The target was an EthD domain-containing protein from Pleosporales, and the sequence used may represent one domain of it. The site comprised a helical stretch, with both polar and nonpolar side chains, and a neighbouring β-strand.

Target sequence: MINTSTARLLVPAVRVGRTRELPASVNHLNFQFWPHNLLIPSLACIKLSFFFRKSPTVTDAFFQKHYNHIHSDLTVACKKFHAVKIARYVQLYQSPGLKSKLQELGMDVLEYDACSQIWVRKWEDWEAFAGSDEYRAALMPDAEKFMNLEKGIQVMAG

Starting minibinder, 64 residues: MDRVEFDPDNPYAFARRVYQRNLGIEDVDFEALFRAGEVDVSGFEPEARRRFEALLERLRAREQ

Predicted complex (target, then binder):
């Protein structure tokens, strides 16, 4: 068996495609599909991307560690984060090394140091999370410890 | 450095990452420990422990 480490990709799959006595010609059609990709509910979601810069008062190492280890934990620990069923949360860190590599390729690189990405199923879910007590009491004060809030946070939603 | 991602279809992956990072250990079957009630946070720094205990509460609530 070739791709056994991710057996669920097809199958329970075996459930999805089920192995019963399908005609051979049917079985030859396009088994290279990616079932988990077809089931990603984010196609119906609104994605919010929050771009920000490191505070000038902290080191790059502090920024990365605090963002990655502390701010993420606070975010996922919020009760409302789960109550409104946030569909996905991802952090993107643009290290100085990666910025340099992109610049060496001649790219116009965004001047941000990070991008937090949140998917919601509908706009009011975002409003409920962002307006929650935990967001105001935990996440906003924590952002002050490592984000350059004077430069602001730029947001793209789509 | 591990990339942060939370996926509600596999919430234990996020918790495993936090647990392993705070204890400096690898290859933990966190879901098994969690279901057995054997998650031990005594080795956590106090503030990290509070945050992780809140996360554990969220995970327990999701099972109900």
């Amino acid at each position: 068996m070739i791709n056994t480490s991710t057996a669920r990709l097809l199958v329970p799959a075996v459930r999805v495609g089920r192995t019963r006595e399908l005609p051979a010609s049917v079985n030859h059609l396009n088994f290279q599909f990616w079932p988990h990709n077809l089931l990603i509910p984010s196609l119906a979601c609104i994605k919010l991307s929050f771009f920000f810069r490191k505070s000038p008062t902290v080191t790059d190492a502090f920024f990365q560690k605090h963002y990655n280890h502390i701010h993420s934990d606070l975010t996922v620990a919020c009760k409302k984060f789960h109550a409104v069923k946030i569909a996905r949360y991802v952090q993107l860190y643009q290290s100085p090394g990666l910025k340099s590599k992109l610049q060496e390729l001649g790219m116009d690189v965004l001047e941000y140091d990070a991008c937090s990405q949140i998917w919601v199923r509908k706009w009011e879910d975002w409003e409920a999370f962002a307006g929650s007590d935990e967001y105001r009491a935990a996440l906003m004060p924590d952002a002050e410890k490592f984000m350059n809030l004077e430069k602001g946070i730029q947001v793209m939603a789509g | 450095m591990d990339r942060v991602e939370f996926d509600p279809d596999n919430p234990y992956a996020f918790a495993r990452r936090v647990y392993q990072r705070n204890l400096g250990i690898e290859d933990v079957d966190f879901e098994a420990l969690f279901r057995a009630g054997e998650v031990d946070v005594s080795g956590f720094e106090p503030e990290a422990r509070r945050r992780f205990e809140a996360l554990l509460e969220r995970l327990r609530a999701r099972e109900q």

All structures and outcomes were computed, with each mutant judged by its predicted interface and not by an assay. Edits were made only in the binder, each time on the best design so far, called the parent.

## Mutant 1

L55→V with R58→D left the binder's predicted hold on the target far looser than that of the starting design. No reliable pose emerged. In the parent, binder R58 had hydrogen-bonded to the backbone of target A77, rested against K79 and H82, and formed a salt bridge with E134, while binder L55 only grazed target V76 and A77. An aspartate may have been repelled by target E134, but the two edits were not separated.

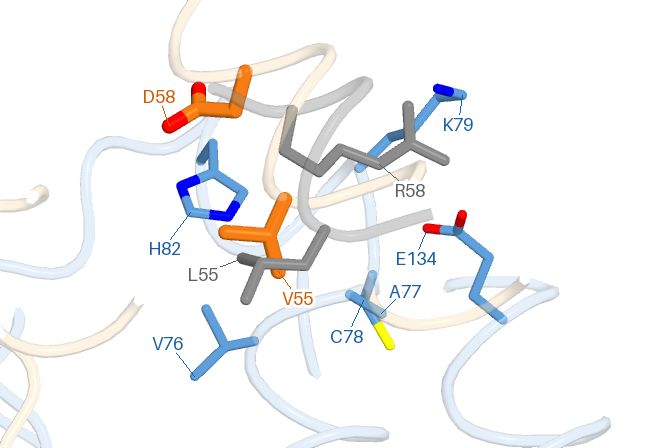
Binder edits R58→D and L55→V near target A77, K79, H82 and E134, with old side chains in gray, new ones in orange and target residues in blue. Here and below, any dashes link polar atoms that lie close in one sampled model; the description keeps to bonds found in a majority of the models.

## Mutant 2

Given E5→Y and F6→L, the binder was predicted to bind far worse. It could not be placed with confidence. Binder E5 had formed a salt bridge with target R88, and binder F6 had nestled among target V76, F81, H82 and Y89. Losing the charge pair, the aromatic ring or both probably undermined the binder's strand as an anchor.

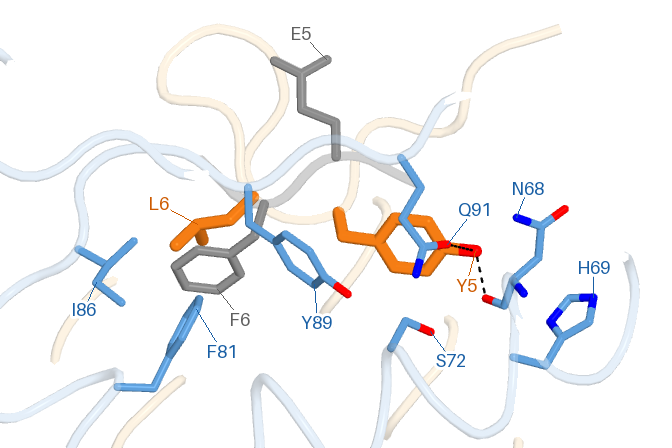
Binder edits F6→L and E5→Y near target N68, S72, F81 and Y89.

## Mutant 3

When the binder took on R3→Y and V4→S, its modelled engagement was severely impaired. The pose became uncertain. Binder R3 had scarcely reached the target, whereas V4, in the same loop, had lain against target N68, S72, Y89 and Q91 and paired with the Q91 backbone. A small polar serine would plausibly fill that space poorly, although the tyrosine may also have contributed.

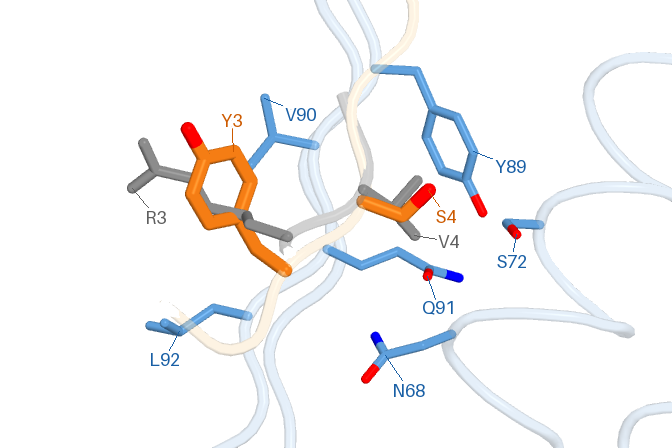
Binder edits V4→S and R3→Y near target N68, S72, Y89 and Q91.

## Mutant 4

D2→N, R51→F and R62→S made what was likely a far poorer binder than the parent. No dependable complex was obtained. Binder R51, in helix 3, had lain across target I70, D73 and L74, where a rigid ring may have fitted badly. Binder D2 had also made a backbone hydrogen bond to target N68, and binder R62 had brushed target H82, so the cause remained open.

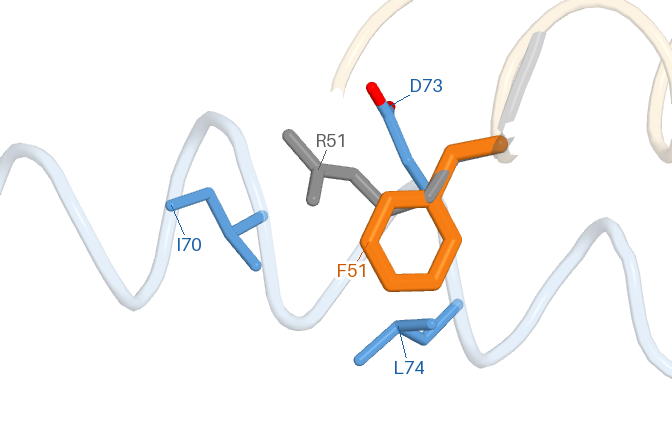
Binder edit R51→F near target I70, D73 and L74, with the mutant laid onto the parent's pose.

## Mutant 5

The form carrying R3→I, F14→Y and R51→I performed better than the parent in the prediction. In helix 1, binder Y14 kept the ring contact with target V76 and added hydrogen bonds to S72 and D73, including their backbones. Binder I51 sat against target D73 and L74, while binder I3 made no lasting contact. The new hydroxyl appeared well matched to this polar patch, though no edit was tested alone. All three were carried forward.

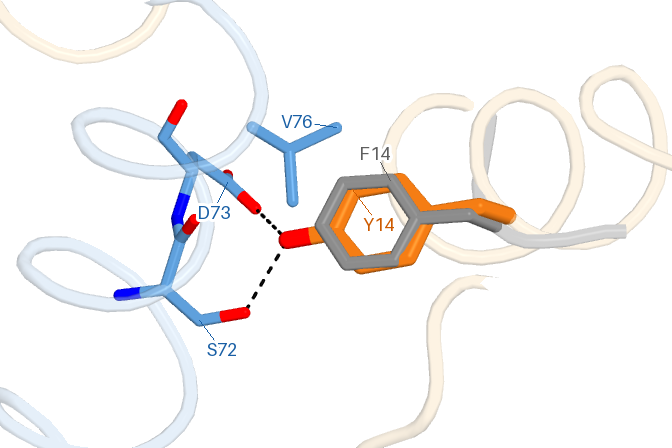
Binder edit F14→Y near target S72, D73 and V76.

## Mutant 6

P8→I with R58→A left the predicted hold tighter. In the loop after the binder's strand, I8 touched target K85 and A87 and formed a backbone hydrogen bond with A87, possibly using the amide hydrogen that proline lacks. Binder A58 kept only the contact with target H82, but binder L55 now met target A77, and binder E57 formed a salt bridge with target K79. These gains may have offset the arginine's lost interactions. Both edits were kept.

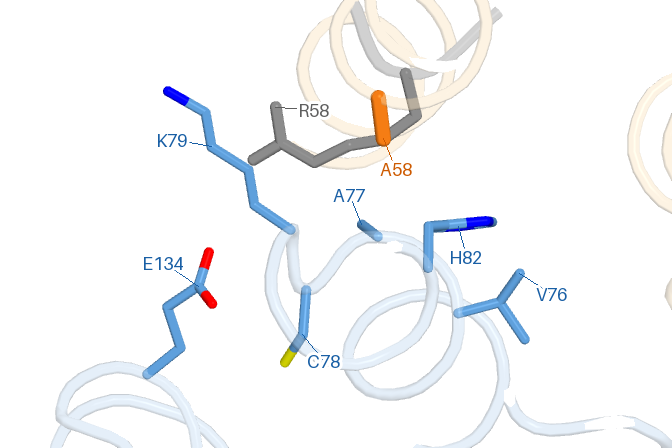
Binder edit R58→A near target A77, K79, H82 and E134.

## Mutant 7

Given A54→L, the binder was expected to bind much as before. Alanine and leucine alike only skimmed target A77 from helix 3, so the added bulk apparently found no useful surface. Binder E5 lost its contact with target V90 at no evident cost. The parent was retained.

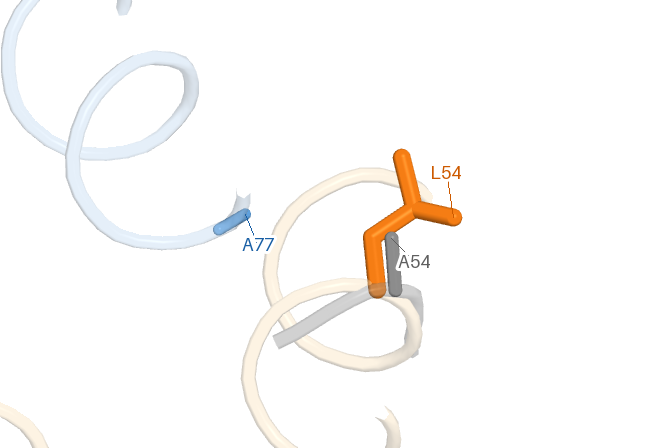
Binder edit A54→L near target A77.

## Mutant 8

With V18→N and L59→I, predicted engagement was greatly impaired. Binder N18, in helix 1, traded packing against target D73 for a hydrogen bond, and binder position 59 lost its faint contact with target H82. The binder shifted, parting its L55 and E57 from target A77 and K79. The new hydrogen bond evidently did not compensate, and either edit could have caused the movement.

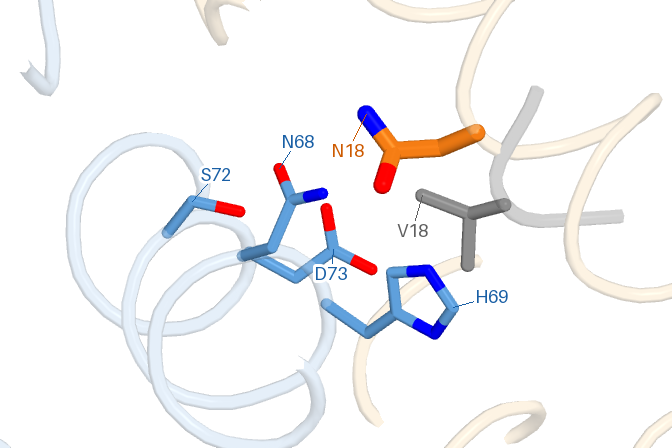
Binder edit V18→N near target H69, S72 and D73.

## Mutant 9

I8→P and E47→A gave a binder predicted to be poorer than the parent. The restored proline still touched target A87 but lost the backbone hydrogen bond to it. Binder E47, in helix 3, had only grazed target I70. The missing backbone bond was therefore the likelier explanation, although it was not isolated.

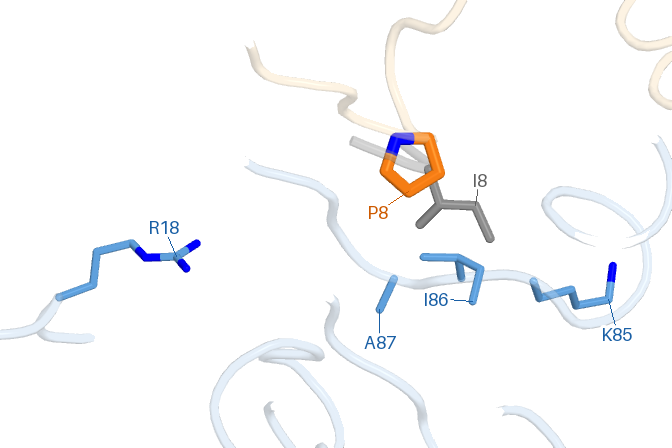
Binder edit I8→P near target K85, I86 and A87.

## Mutant 10

Against the target, the I8→G form was computed to perform better than the parent. Glycine gave up the side-chain packing on target K85 and A87 yet kept the backbone bond to A87. Binder A58 gained contact with target K79, and binder R62 hydrogen-bonded to target H82. Position 8 thus seemed to act through its backbone, with glycine's flexibility perhaps easing the fit. The edit was carried forward.

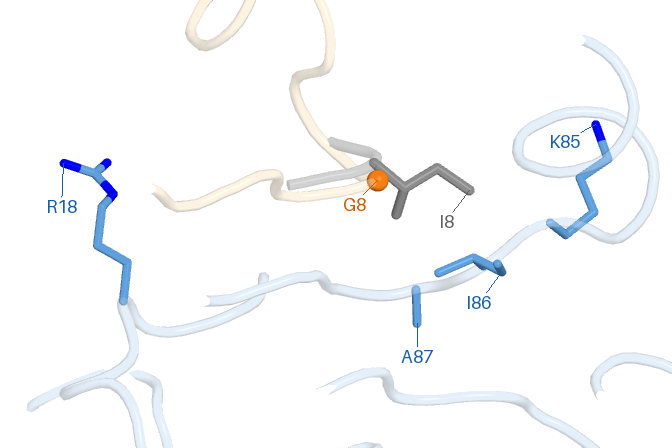
Binder edit I8→G near target K85, I86 and A87.

## Mutant 11

L59→D left the modelled hold far looser. Binder L59 had only brushed target H82, and the aspartate made no stable contact, yet the pose moved and binder I51 came away from target I70. So slight a direct contact could hardly explain the loss. The leucine may instead have supported helix 3 within the binder's own fold.

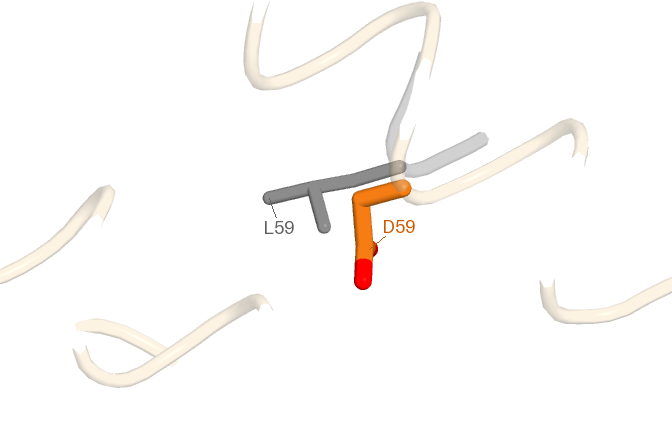
Binder edit L59→D, with the parent laid onto the new pose and no target residue near enough to draw.

## Mutant 12

Given E5→K, D7→A and G8→D, the binder was predicted to bind worse. Binder position 5 lost its salt bridge with target R88 and moved to N68, S72, Y89 and Q91, while binder I3 replaced V4 in pairing with target Q91. This suggested that the strand had slipped in register. Binder A7 remained peripheral, and a new salt bridge from binder D8 to target R121 did not rescue the mutant.

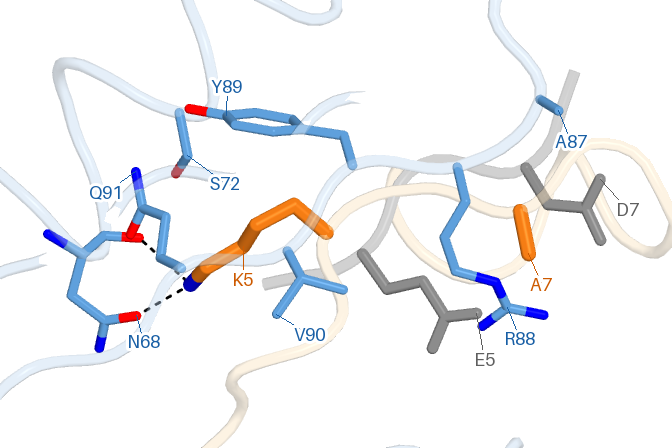
Binder edits E5→K and D7→A near target N68, A87, R88, Y89 and Q91.

## Mutant 13

When the binder took on F6→Y, R21→E and E57→Y, its expected engagement was sharply impaired. Binder Y6 kept the phenylalanine's contacts. However, the salt bridges from binder R21, in helix 1, to target D73 and from binder E57 to target K79 both disappeared. Their loss, with an acid now placed near target D73, offered a plausible reason.

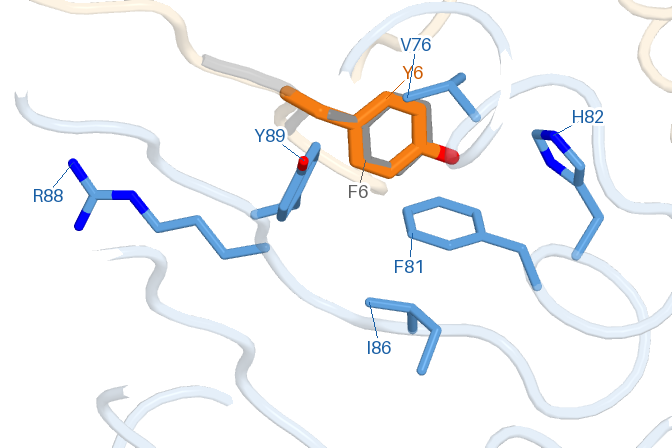
Binder edit F6→Y near target V76, F81, H82 and Y89.

## Mutant 14

Y14→F and I51→R, both returns to starting residues, made what was likely a poorer binder. Binder F14 rested on target S72 and V76 but could not hydrogen-bond to S72 or D73. Binder R51 touched target I70 and L74 but no longer D73. The result supported the tyrosine and isoleucine as a pair, without apportioning the benefit.

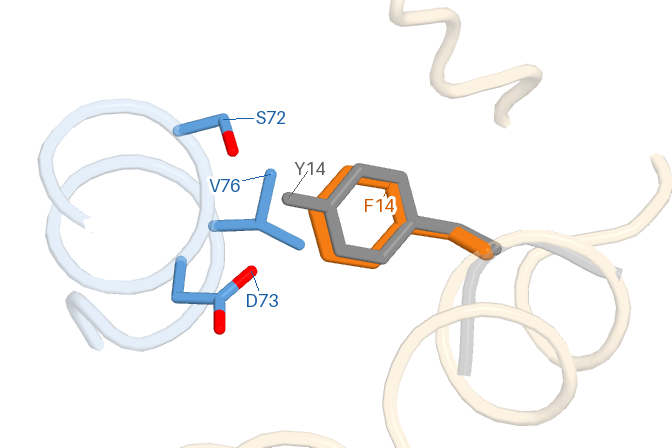
Binder edit Y14→F near target S72, D73 and V76.

## Mutant 15

The form with M1→I, E47→I and A58→S performed on a par with the parent in the prediction. Neither isoleucine made lasting contact with the target. Binder S58 exchanged packing on target K79 for contact with H82 and a hydrogen bond to the A77 backbone, apparently an even trade. The edits were not kept.

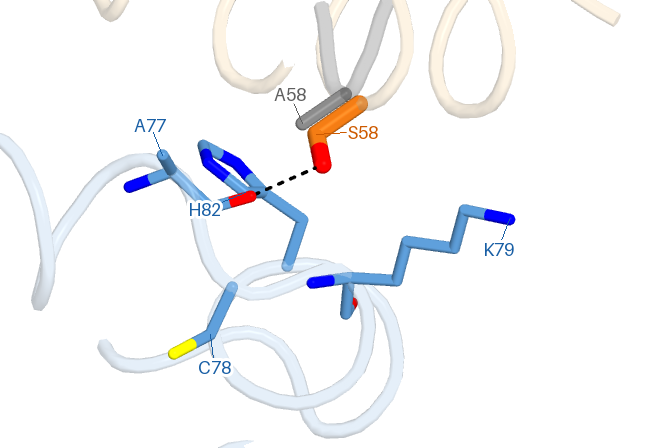
Binder edit A58→S near target A77, K79 and H82.

## Mutant 16

E47→D left the predicted hold about as it was. The shorter acid lost a marginal contact with target I70, and binder I51 also ceased to touch that residue. Binder position 47 appeared to lie outside the working interface, and the parent stood.

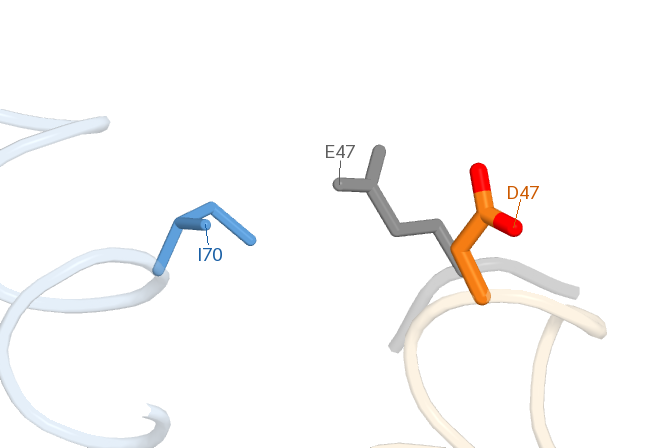
Binder edit E47→D near target I70.

## Mutant 17

Given E5→K, Y14→M and L55→F, the binder was expected to bind worse. Binder M14 kept none of the tyrosine's steady contacts with target S72, D73 and V76. Binder K5 again left target R88, and the strand pairing rearranged. Binder F55 added contact with target H82, but any benefit was presumably outweighed by those losses.

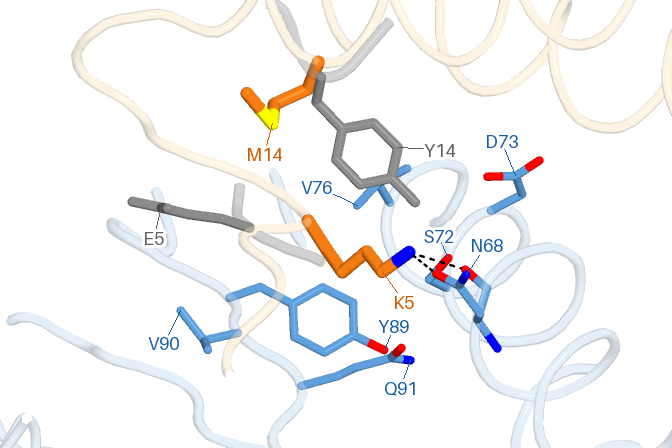
Binder edits E5→K and Y14→M near target N68, S72, D73, V76 and Y89.

## Mutant 18

With F6→Y alone, modelled engagement was preserved. The ring stayed among target V76, F81, H82 and Y89, adding contact with R88 and a hydrogen bond to H82 for no clear gain. This tolerance pointed to R21→E, E57→Y or both as the source of the loss in mutant 13. The parent was retained.

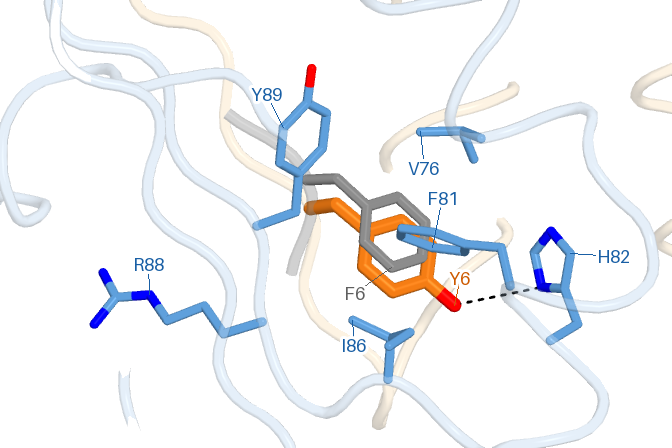
Binder edit F6→Y near target F81, H82, R88 and Y89.

## Mutant 19

E5→Q, G8→M and Y14→R gave a binder predicted to be far poorer than the parent. Binder R14 formed a salt bridge with target D73, and binder M8 kept the backbone bond to target A87, but the pose shifted. Binder Q5 lost the link to target R88 and took over contacts of binder V4, as lysine had. The glutamate may therefore have set the strand's register, although it was never changed alone.

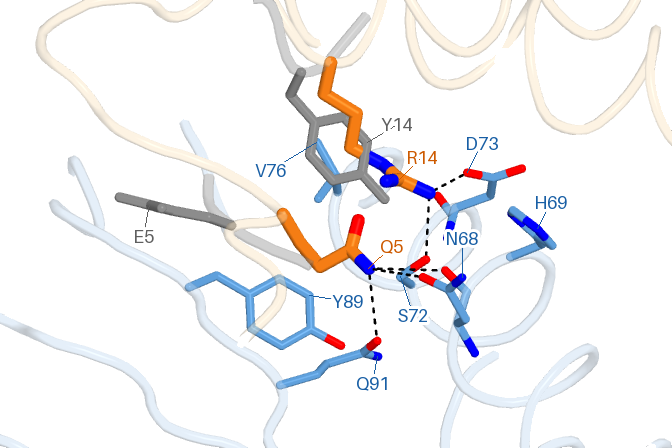
Binder edits E5→Q and Y14→R near target N68, S72, D73, Y89 and Q91.

## Final design and preferences of the target

The best design was mutant 10, which carried R3→I, P8→G, F14→Y, R51→I and R58→A relative to the start. It was predicted to bind far better than the starting design, with a confidently modelled interface.

Final sequence: MDIVEFDGDNPYAYARRVYQRNLGIEDVDFEALFRAGEVDVSGFEPEARRIFEALLEALRAREQ

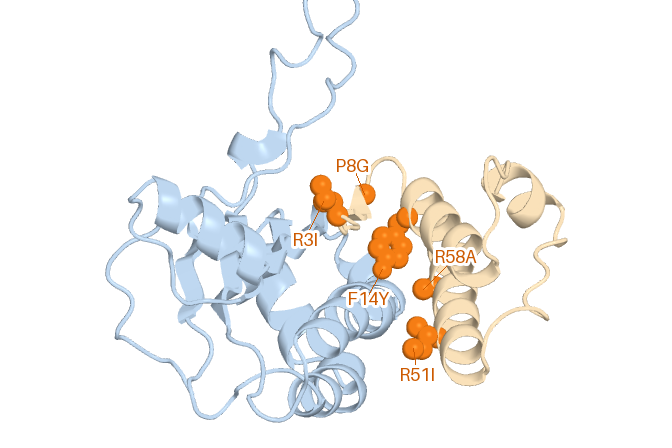
The final complex, with the target in pale blue, the binder in pale orange and side chains that differ from the start as orange spheres.

Along the target's strand, the predictions favored backbone pairing of binder positions 4, 6 and 8 with target Q91, Y89 and A87, respectively. The preferred residues were a compact nonpolar valine at 4, an acid at 5 facing target R88, an aromatic ring at 6 (phenylalanine or tyrosine), and glycine at 8.

Along the target's helical stretch, they favored a tyrosine at binder position 14, hydrogen-bonding to target S72 and D73. Aliphatic side chains at binder positions 18, 51 and 55 covered target I70, D73, L74, V76 and A77. Binder R21 and E57 supplied opposite charges to target D73 and K79, and binder R62 hydrogen-bonded to target H82. A small neutral residue sufficed at binder position 58, and the edits tried at 1, 47 and 54 offered no evident gain.

The clearest thing to avoid was aspartate in place of binder L59, which was costly despite that residue's minimal contact with the target. On the weaker evidence of combined edits, the predictions also disfavored proline at binder position 8, polar residues at 4 or 18, a nonaromatic residue at 6, phenylalanine at 51, an acid at 58, replacement of Y14, and loss of the charge pairs at 5, 21 and 57.